Nanobody substitutions against a carboxymuconolactone decarboxylase family protein

A phenylalanine on a helix, flanked by leucines, valines and a tyrosine, marks the binding site on the target, a carboxymuconolactone decarboxylase family protein from Corynebacterium urogenitale. All structures and binding effects described here are computed estimates that only experiments could confirm.

Target sequence: MAFMCDSLPLDEVTPGAYRALLDLLRVSRSTSRRAQLPADIRELVCVRASQLNGCNVCLDVHIPLAVRAGVAREKLAALEKRRDPPANGAVQWTEAEVAALDLAERLTLTADPRWGNKTELAQAVARAAEVFSREQIAALEWTVVTINSFNRVSILGDL

Starting nanobody, numbered sequentially along the chain: EVQLQESGGGLVQAGGSLRLSCAASGSIDNYFLLGWYRQAPGKQREVVAVIIFGFIIEYVDSVKGRFTISRDNAKNTVYLQMNSLKPEDTAVYYCNVKRFFSGRKEEWGKGTLVTVSS

A model of the two together, with the target as the first chain:
């Protein structure tokens, strides 16, 4: 009977916790705006984290937002295979996109040995510092933390 | 689940204004997306304006600066203020709400016709 249970509507059952999550989203987006983190980078990272966590609801939200923020549709189509592209389908990623995506992937999959360890995560942060300001990196990290939280809440609501 | 009823549509001259209302039969606080969509004859339904998680507001480019989405939680109502209307805004306008939980359930209104004459 494991999959015959109804979804637990966390926004209804625990409205205070859900409100706190919404407040985190609000602060994360204002942090990104104040740091001048480009909106296309922010949304690209949200799409990627949502792919890694298998959150279709979050993809339905963030793919259109990424397109409107200026992410090329070709890049969105190539994103899942960025690290292992087909021979005739590779797209060119900017240094900023590579740094942001590498950080987002490693932070999302921190326990997966295929994505390295804390040393490799620290190296990803250091590479991001070659492209982003300190404030932009903090905003990017909060974006990844926030989208991962929403991915999990959304997946729980879709059981 | 809530029932949605749109109102405020009608015939208006180009350059005019209309305010659409979408009254919900119950609380809309649990819906992560509140939106207005439109469908012109022979075209697919398209997004016009959405409020996501209560504070992320997005518009289709063709209405930016002319339309404003808002809500009144006490009245369980979503609004679309439509200014500087153009003939290409002619469509049936639909209200939509989506839950983040429970299998991505959504509810649609029956629509209200907006006709903009030149």

Each step modifies the baseline, the best design so far. Substitutions are always in the binder.

Step 1 is Phe53Trp in CDR2, where the phenylalanine rests against target Leu22, Leu25 and Phe150. The result is about level by the score, so Phe53 stays. Tryptophan keeps those neighbors, reaches target Val61 and His62, and hydrogen bonds to Tyr18. Losses elsewhere may offset this, including binder Tyr59's backbone hydrogen bond to target Arg68.

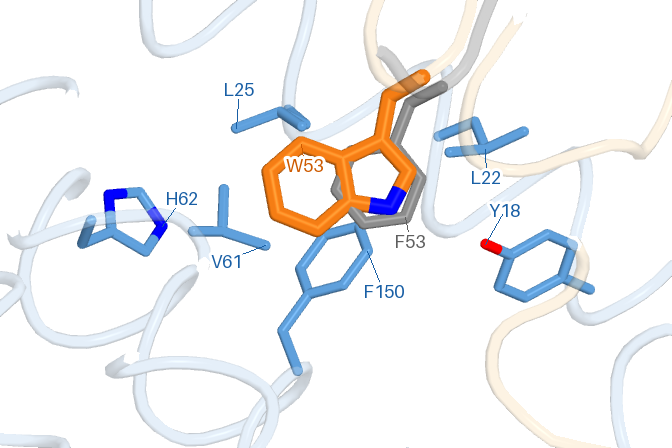
Phe53Trp, with the old side chain gray, the new one orange, and target residues including Tyr18, Leu22 and Phe150 blue. Only one of the repeated predictions is pictured each time, with dashes for its possible hydrogen bonds; the text goes by what most predictions agree on, which may be fewer bonds.

Step 2 is Ile52Asp + Phe100His. Ile52 in CDR2 grazes target Val61, while Phe100 in CDR3 lies against target Val57, Phe150 and Ser154. The pair is computed to be strongly unfavorable and is dropped. No reliable binding pose emerges. Polar groups facing a largely nonpolar surface are a plausible cause, though neither substitution can be singled out.

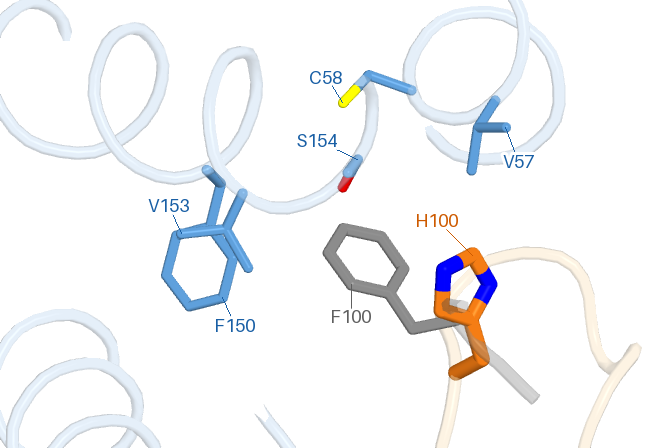
Phe100His beside target Val57, Phe150 and Ser154.

Step 3, Phe100Leu, replaces the same ring against target Val57, Phe150 and Ser154. It is superior by the score and becomes the baseline. Leucine makes only light contact with target Tyr18, Val57, Val153, Ser154 and Gly157. Binder Lys105 gains a hydrogen bond to the target Gly157 backbone and a salt bridge to Asp158, while binder Arg104 lets go of target Val57 and Asp60. The smaller side chain may let the loop settle more comfortably.

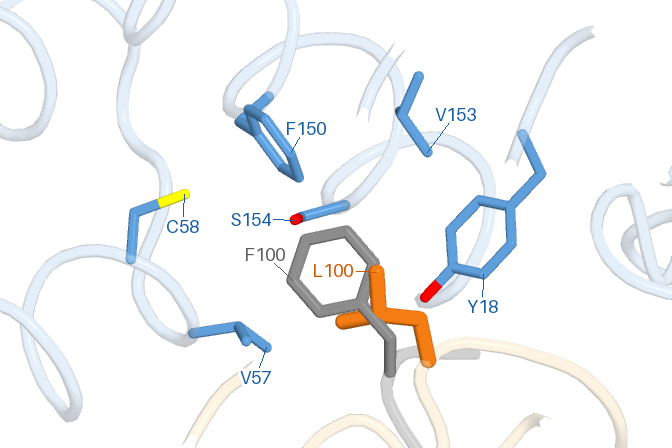
Phe100Leu among target Tyr18, Val57, Phe150 and Val153.

Step 4 is Arg99Gly + Leu100Met, replacing an arginine salt-bridged to target Asp11 and Glu12 along with the lightly seated leucine. The computed effect is neutral, and the baseline stands. Glycine has no lasting contact, and methionine leans on target Ser154. Binder Asn30 and Arg104 pick up target Glu12, perhaps compensating for the missing arginine.

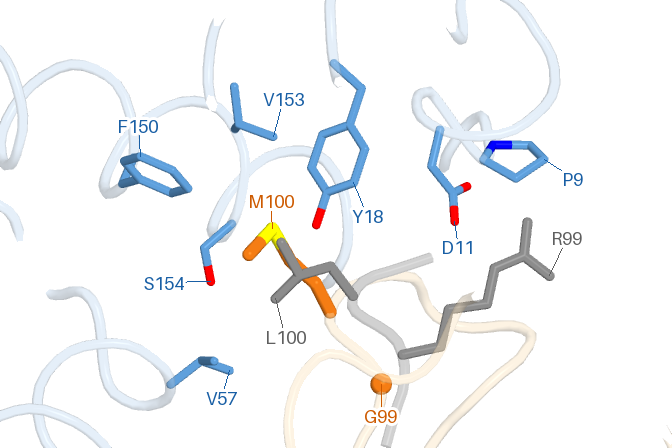
Arg99Gly + Leu100Met near target Asp11, Tyr18 and Ser154.

Step 5 is Phe53Tyr + Ser102Arg. Phe53 contacts target Leu22, Leu25 and Phe150, and Ser102 in CDR3 brushes target Ser7. The combination is expected to hurt and is set aside. Tyr53 adds a hydrogen bond to target His62, and Arg102 meets target Pro9 and bonds backbone to backbone with Gly157. Binder Lys105 loses its links to target Gly157 and Asp158, but these exchanges do not clearly explain the decline.

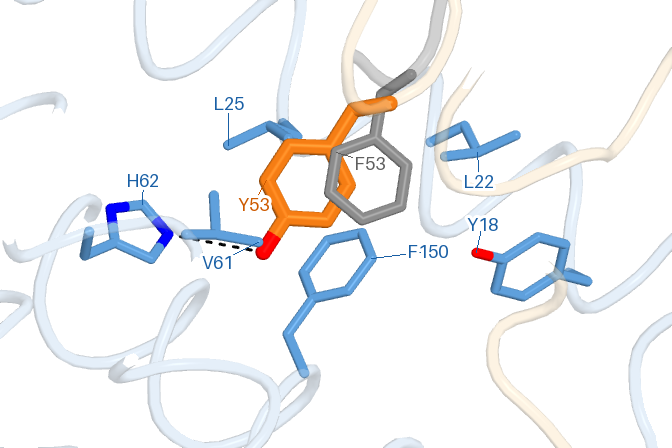
Phe53Tyr with target Leu22, Leu25, His62 and Phe150.

Step 6 is Asn30Asp + Phe101Asp. Asn30 in CDR1 touches target Asp11, and Phe101 in CDR3 spreads over target Pro9, Leu10, Asp11, Tyr18, Val153 and Gly157. This design is far inferior by the score and is discarded. Its placement on the target is uncertain. Added negative charge near target Asp11 and Glu12, or the lost nonpolar packing, could be responsible.

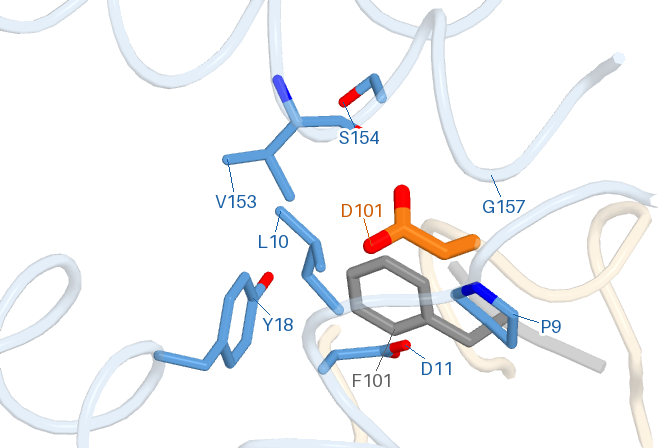
Phe101Asp near target Pro9, Asp11, Tyr18 and Val153.

Step 7 is Phe53Tyr + Phe101Thr, changing the ring on target Leu22, Leu25 and Phe150 and the ring on the patch around Pro9 and Asp11. The pair is computed to be strongly favorable, and both substitutions join Leu100 in the baseline. The pose shifts. Tyr53 keeps the old packing and both touches and hydrogen bonds to target His62. Thr101 retains target Pro9, Asp11, Val153 and Gly157, adding a hydrogen bond to Asp11. Binder Asn30 and Leu100 now press on target Tyr18, and binder Ile52 on target Leu65, although the Lys105 links are again lost. Since Tyr53 also appears in step 5, the gain plausibly depends on the small, polar threonine allowing a new fit, but neither substitution is tested alone.

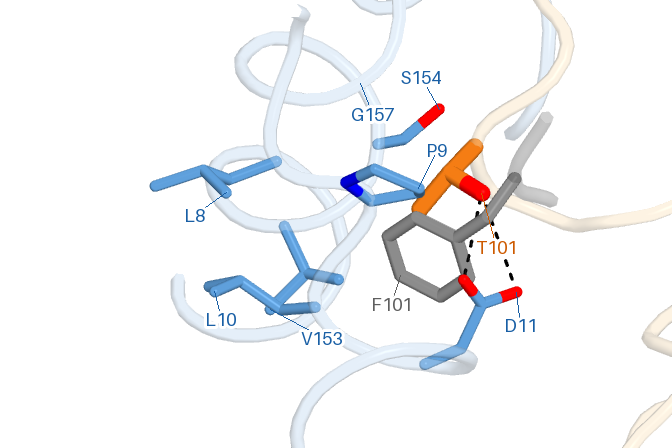
Phe101Thr with target Pro9, Asp11, Val153 and Gly157.

Step 8 is Lys98Arg in CDR3, where lysine lies along target Val57 and forms a salt bridge with Asp60. Little change is expected, and lysine stays. Arginine keeps the bridge without the Val57 packing, suggesting that either positive side chain serves.

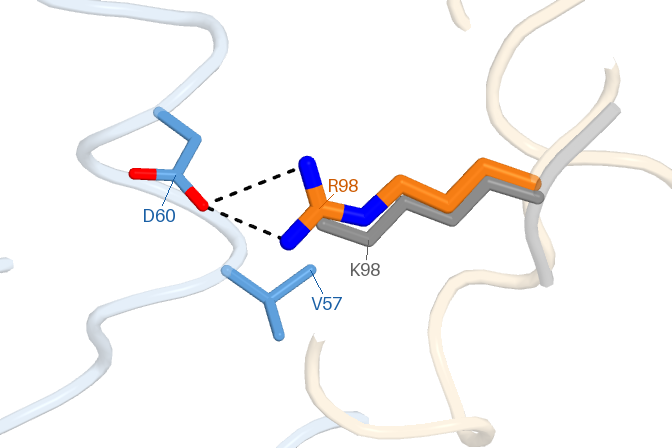
Lys98Arg beside target Val57 and Asp60.

Step 9 is Asp29Glu + Lys98Arg, pairing that substitution by target Val57 and Asp60 with one at a CDR1 residue lacking a stable partner. The score is essentially unchanged, and neither is kept. Glu29 remains unengaged and Arg98 again pairs with target Asp60, so the preserved charges probably leave the interface much as it is.

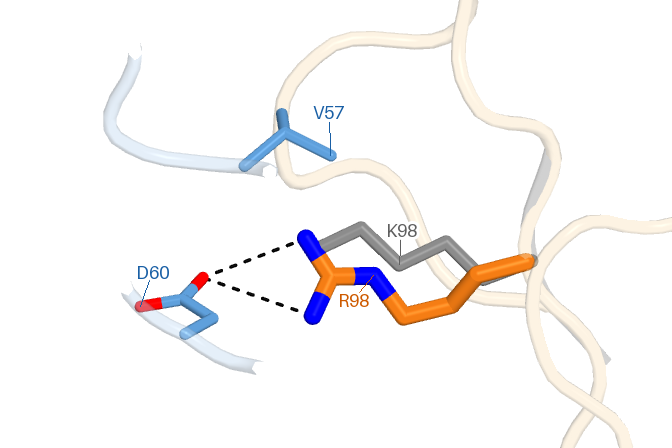
Lys98Arg with target Val57 and Asp60.

Step 10 is Ser102Arg, at a serine that now has no persistent target contact. It is computed to be neutral and is not adopted. Arginine forms a salt bridge with target Glu12, whose benefit may be canceled by the cost of ordering a long side chain.

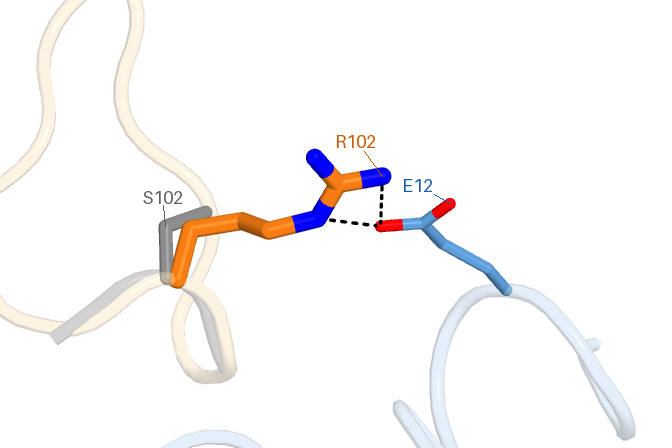
Ser102Arg and target Glu12.

Step 11 applies Asp29Glu alone to the unengaged CDR1 aspartate. The design roughly ties with the baseline by the score, so Asp29 remains. Glutamate just reaches target Arg19, probably too lightly to matter.

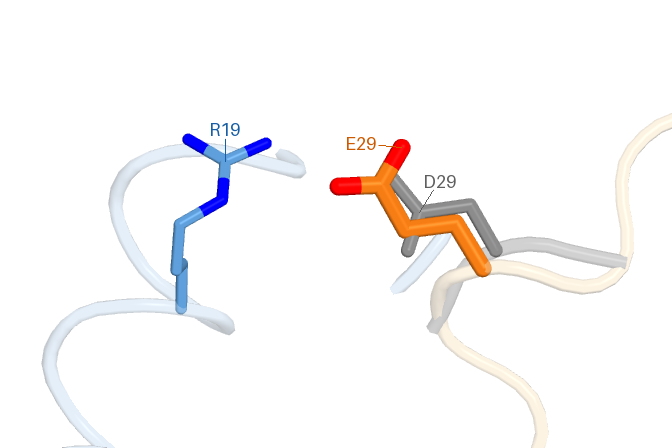
Asp29Glu and target Arg19.

Step 12 is Leu100Ile. In the current pose, leucine nestles against target Tyr18, Phe150, Val153 and Ser154, with a backbone hydrogen bond to Ser154. The swap is expected neither to help nor to hurt, and leucine is retained. Isoleucine preserves all but the Val153 contact, consistent with a pocket that accepts similarly sized nonpolar shapes.

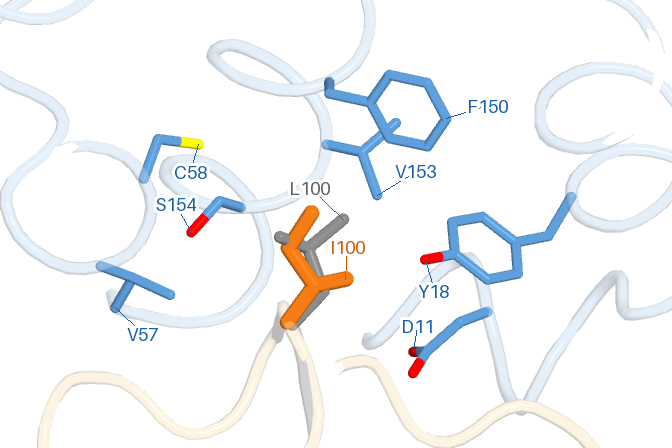
Leu100Ile among target Tyr18, Phe150, Val153 and Ser154.

Step 13 is Asp29Tyr, again at the aspartate without a steady partner. The two designs are comparable by the score, leaving the baseline in place. Tyrosine lies against target Arg19 and hydrogen bonds to it, but this apparently peripheral contact seems to add little.

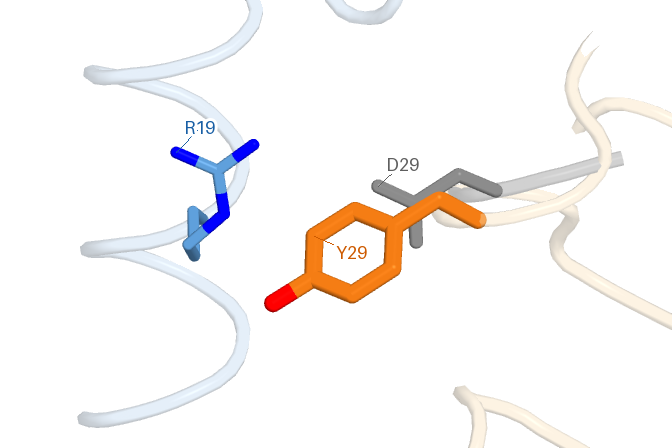
Asp29Tyr beside target Arg19.

Step 14, Leu100Lys, replaces the leucine held by target Tyr18, Phe150, Val153 and Ser154. It is expected to hurt greatly and is rejected. Lysine contacts only target Asp11 and Tyr18. Binder Tyr53 also loses target His62, and binder Asn30 loses target Tyr18. The charge likely resists burial, disturbing the neighboring loops as well.

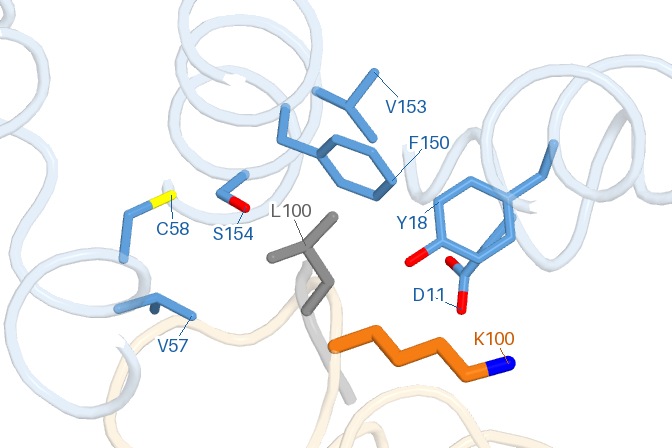
Leu100Lys with target Asp11, Tyr18 and Phe150.

Step 15 is Gly103Val, at a CDR3 glycine that skims target Val57 and Asp158. The variant is inferior by the score, so glycine stays. Valine gains packing against target Val57, but binder Arg104 loses its contact with target Asn56 and the salt bridge it makes to Asp60 in this baseline. A branched side chain may restrict a loop shape that glycine permits.

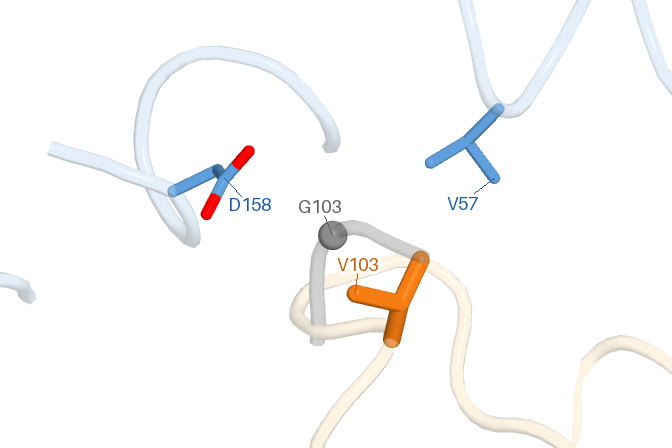
Gly103Val near target Val57 and Asp158.

Step 16 is Leu100Ala, shortening the side chain seated on target Tyr18, Phe150, Val153 and Ser154. It is computed to be highly unfavorable and is not kept. Alanine makes only glancing contacts, binder Thr101 loses target Val153, and binder Arg104 loses target Asn56. A methyl group is probably too small to fill the pocket.

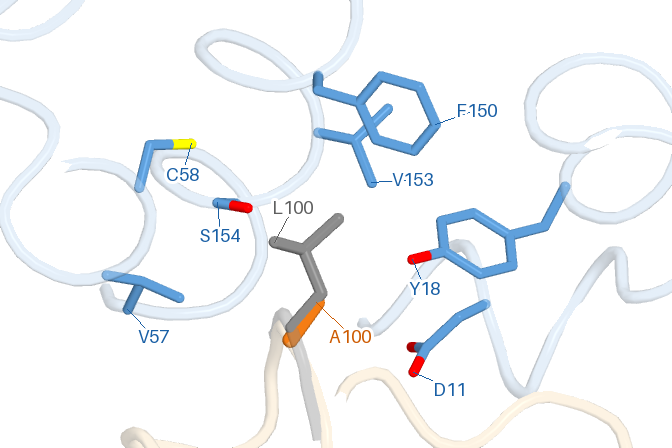
Leu100Ala among target Tyr18, Phe150, Val153 and Ser154.

The best design carries Phe53Tyr + Phe100Leu + Phe101Thr. It is far superior to the start by the score, and its interface is predicted with confidence.

Final sequence: EVQLQESGGGLVQAGGSLRLSCAASGSIDNYFLLGWYRQAPGKQREVVAVIIYGFIIEYVDSVKGRFTISRDNAKNTVYLQMNSLKPEDTAVYYCNVKRLTSGRKEEWGKGTLVTVSS

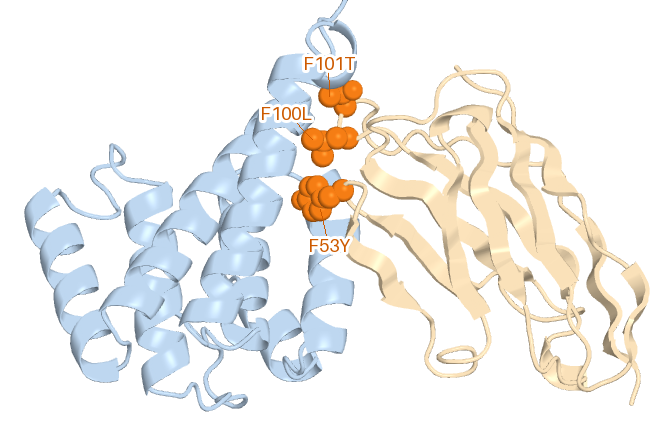
The final complex, with the target pale blue, the binder pale orange, and the substituted Tyr53, Leu100 and Thr101 side chains as orange spheres.

The predictions favor a medium-sized nonpolar side chain, leucine or isoleucine, at binder position 100, against target Tyr18 and Phe150. They favor tyrosine at 53 together with threonine at 101, both combining packing with hydrogen bonding, to target His62 and Asp11 respectively. Binder Phe32, Ile52 and Phe55 supply further packing. Around this core, the modelled interface matches charges: binder Lys98 and Arg104 with target Asp60, binder Arg99 with target Asp11 and Glu12, and binder Glu58 with target Arg68. Extra contacts from positions 29 and 102 bring no predicted gain. The predictions argue against lysine or alanine at 100, valine in place of Gly103 and, on the evidence of paired substitutions only, new aspartates facing the target's nonpolar surface or its acidic Asp11 region.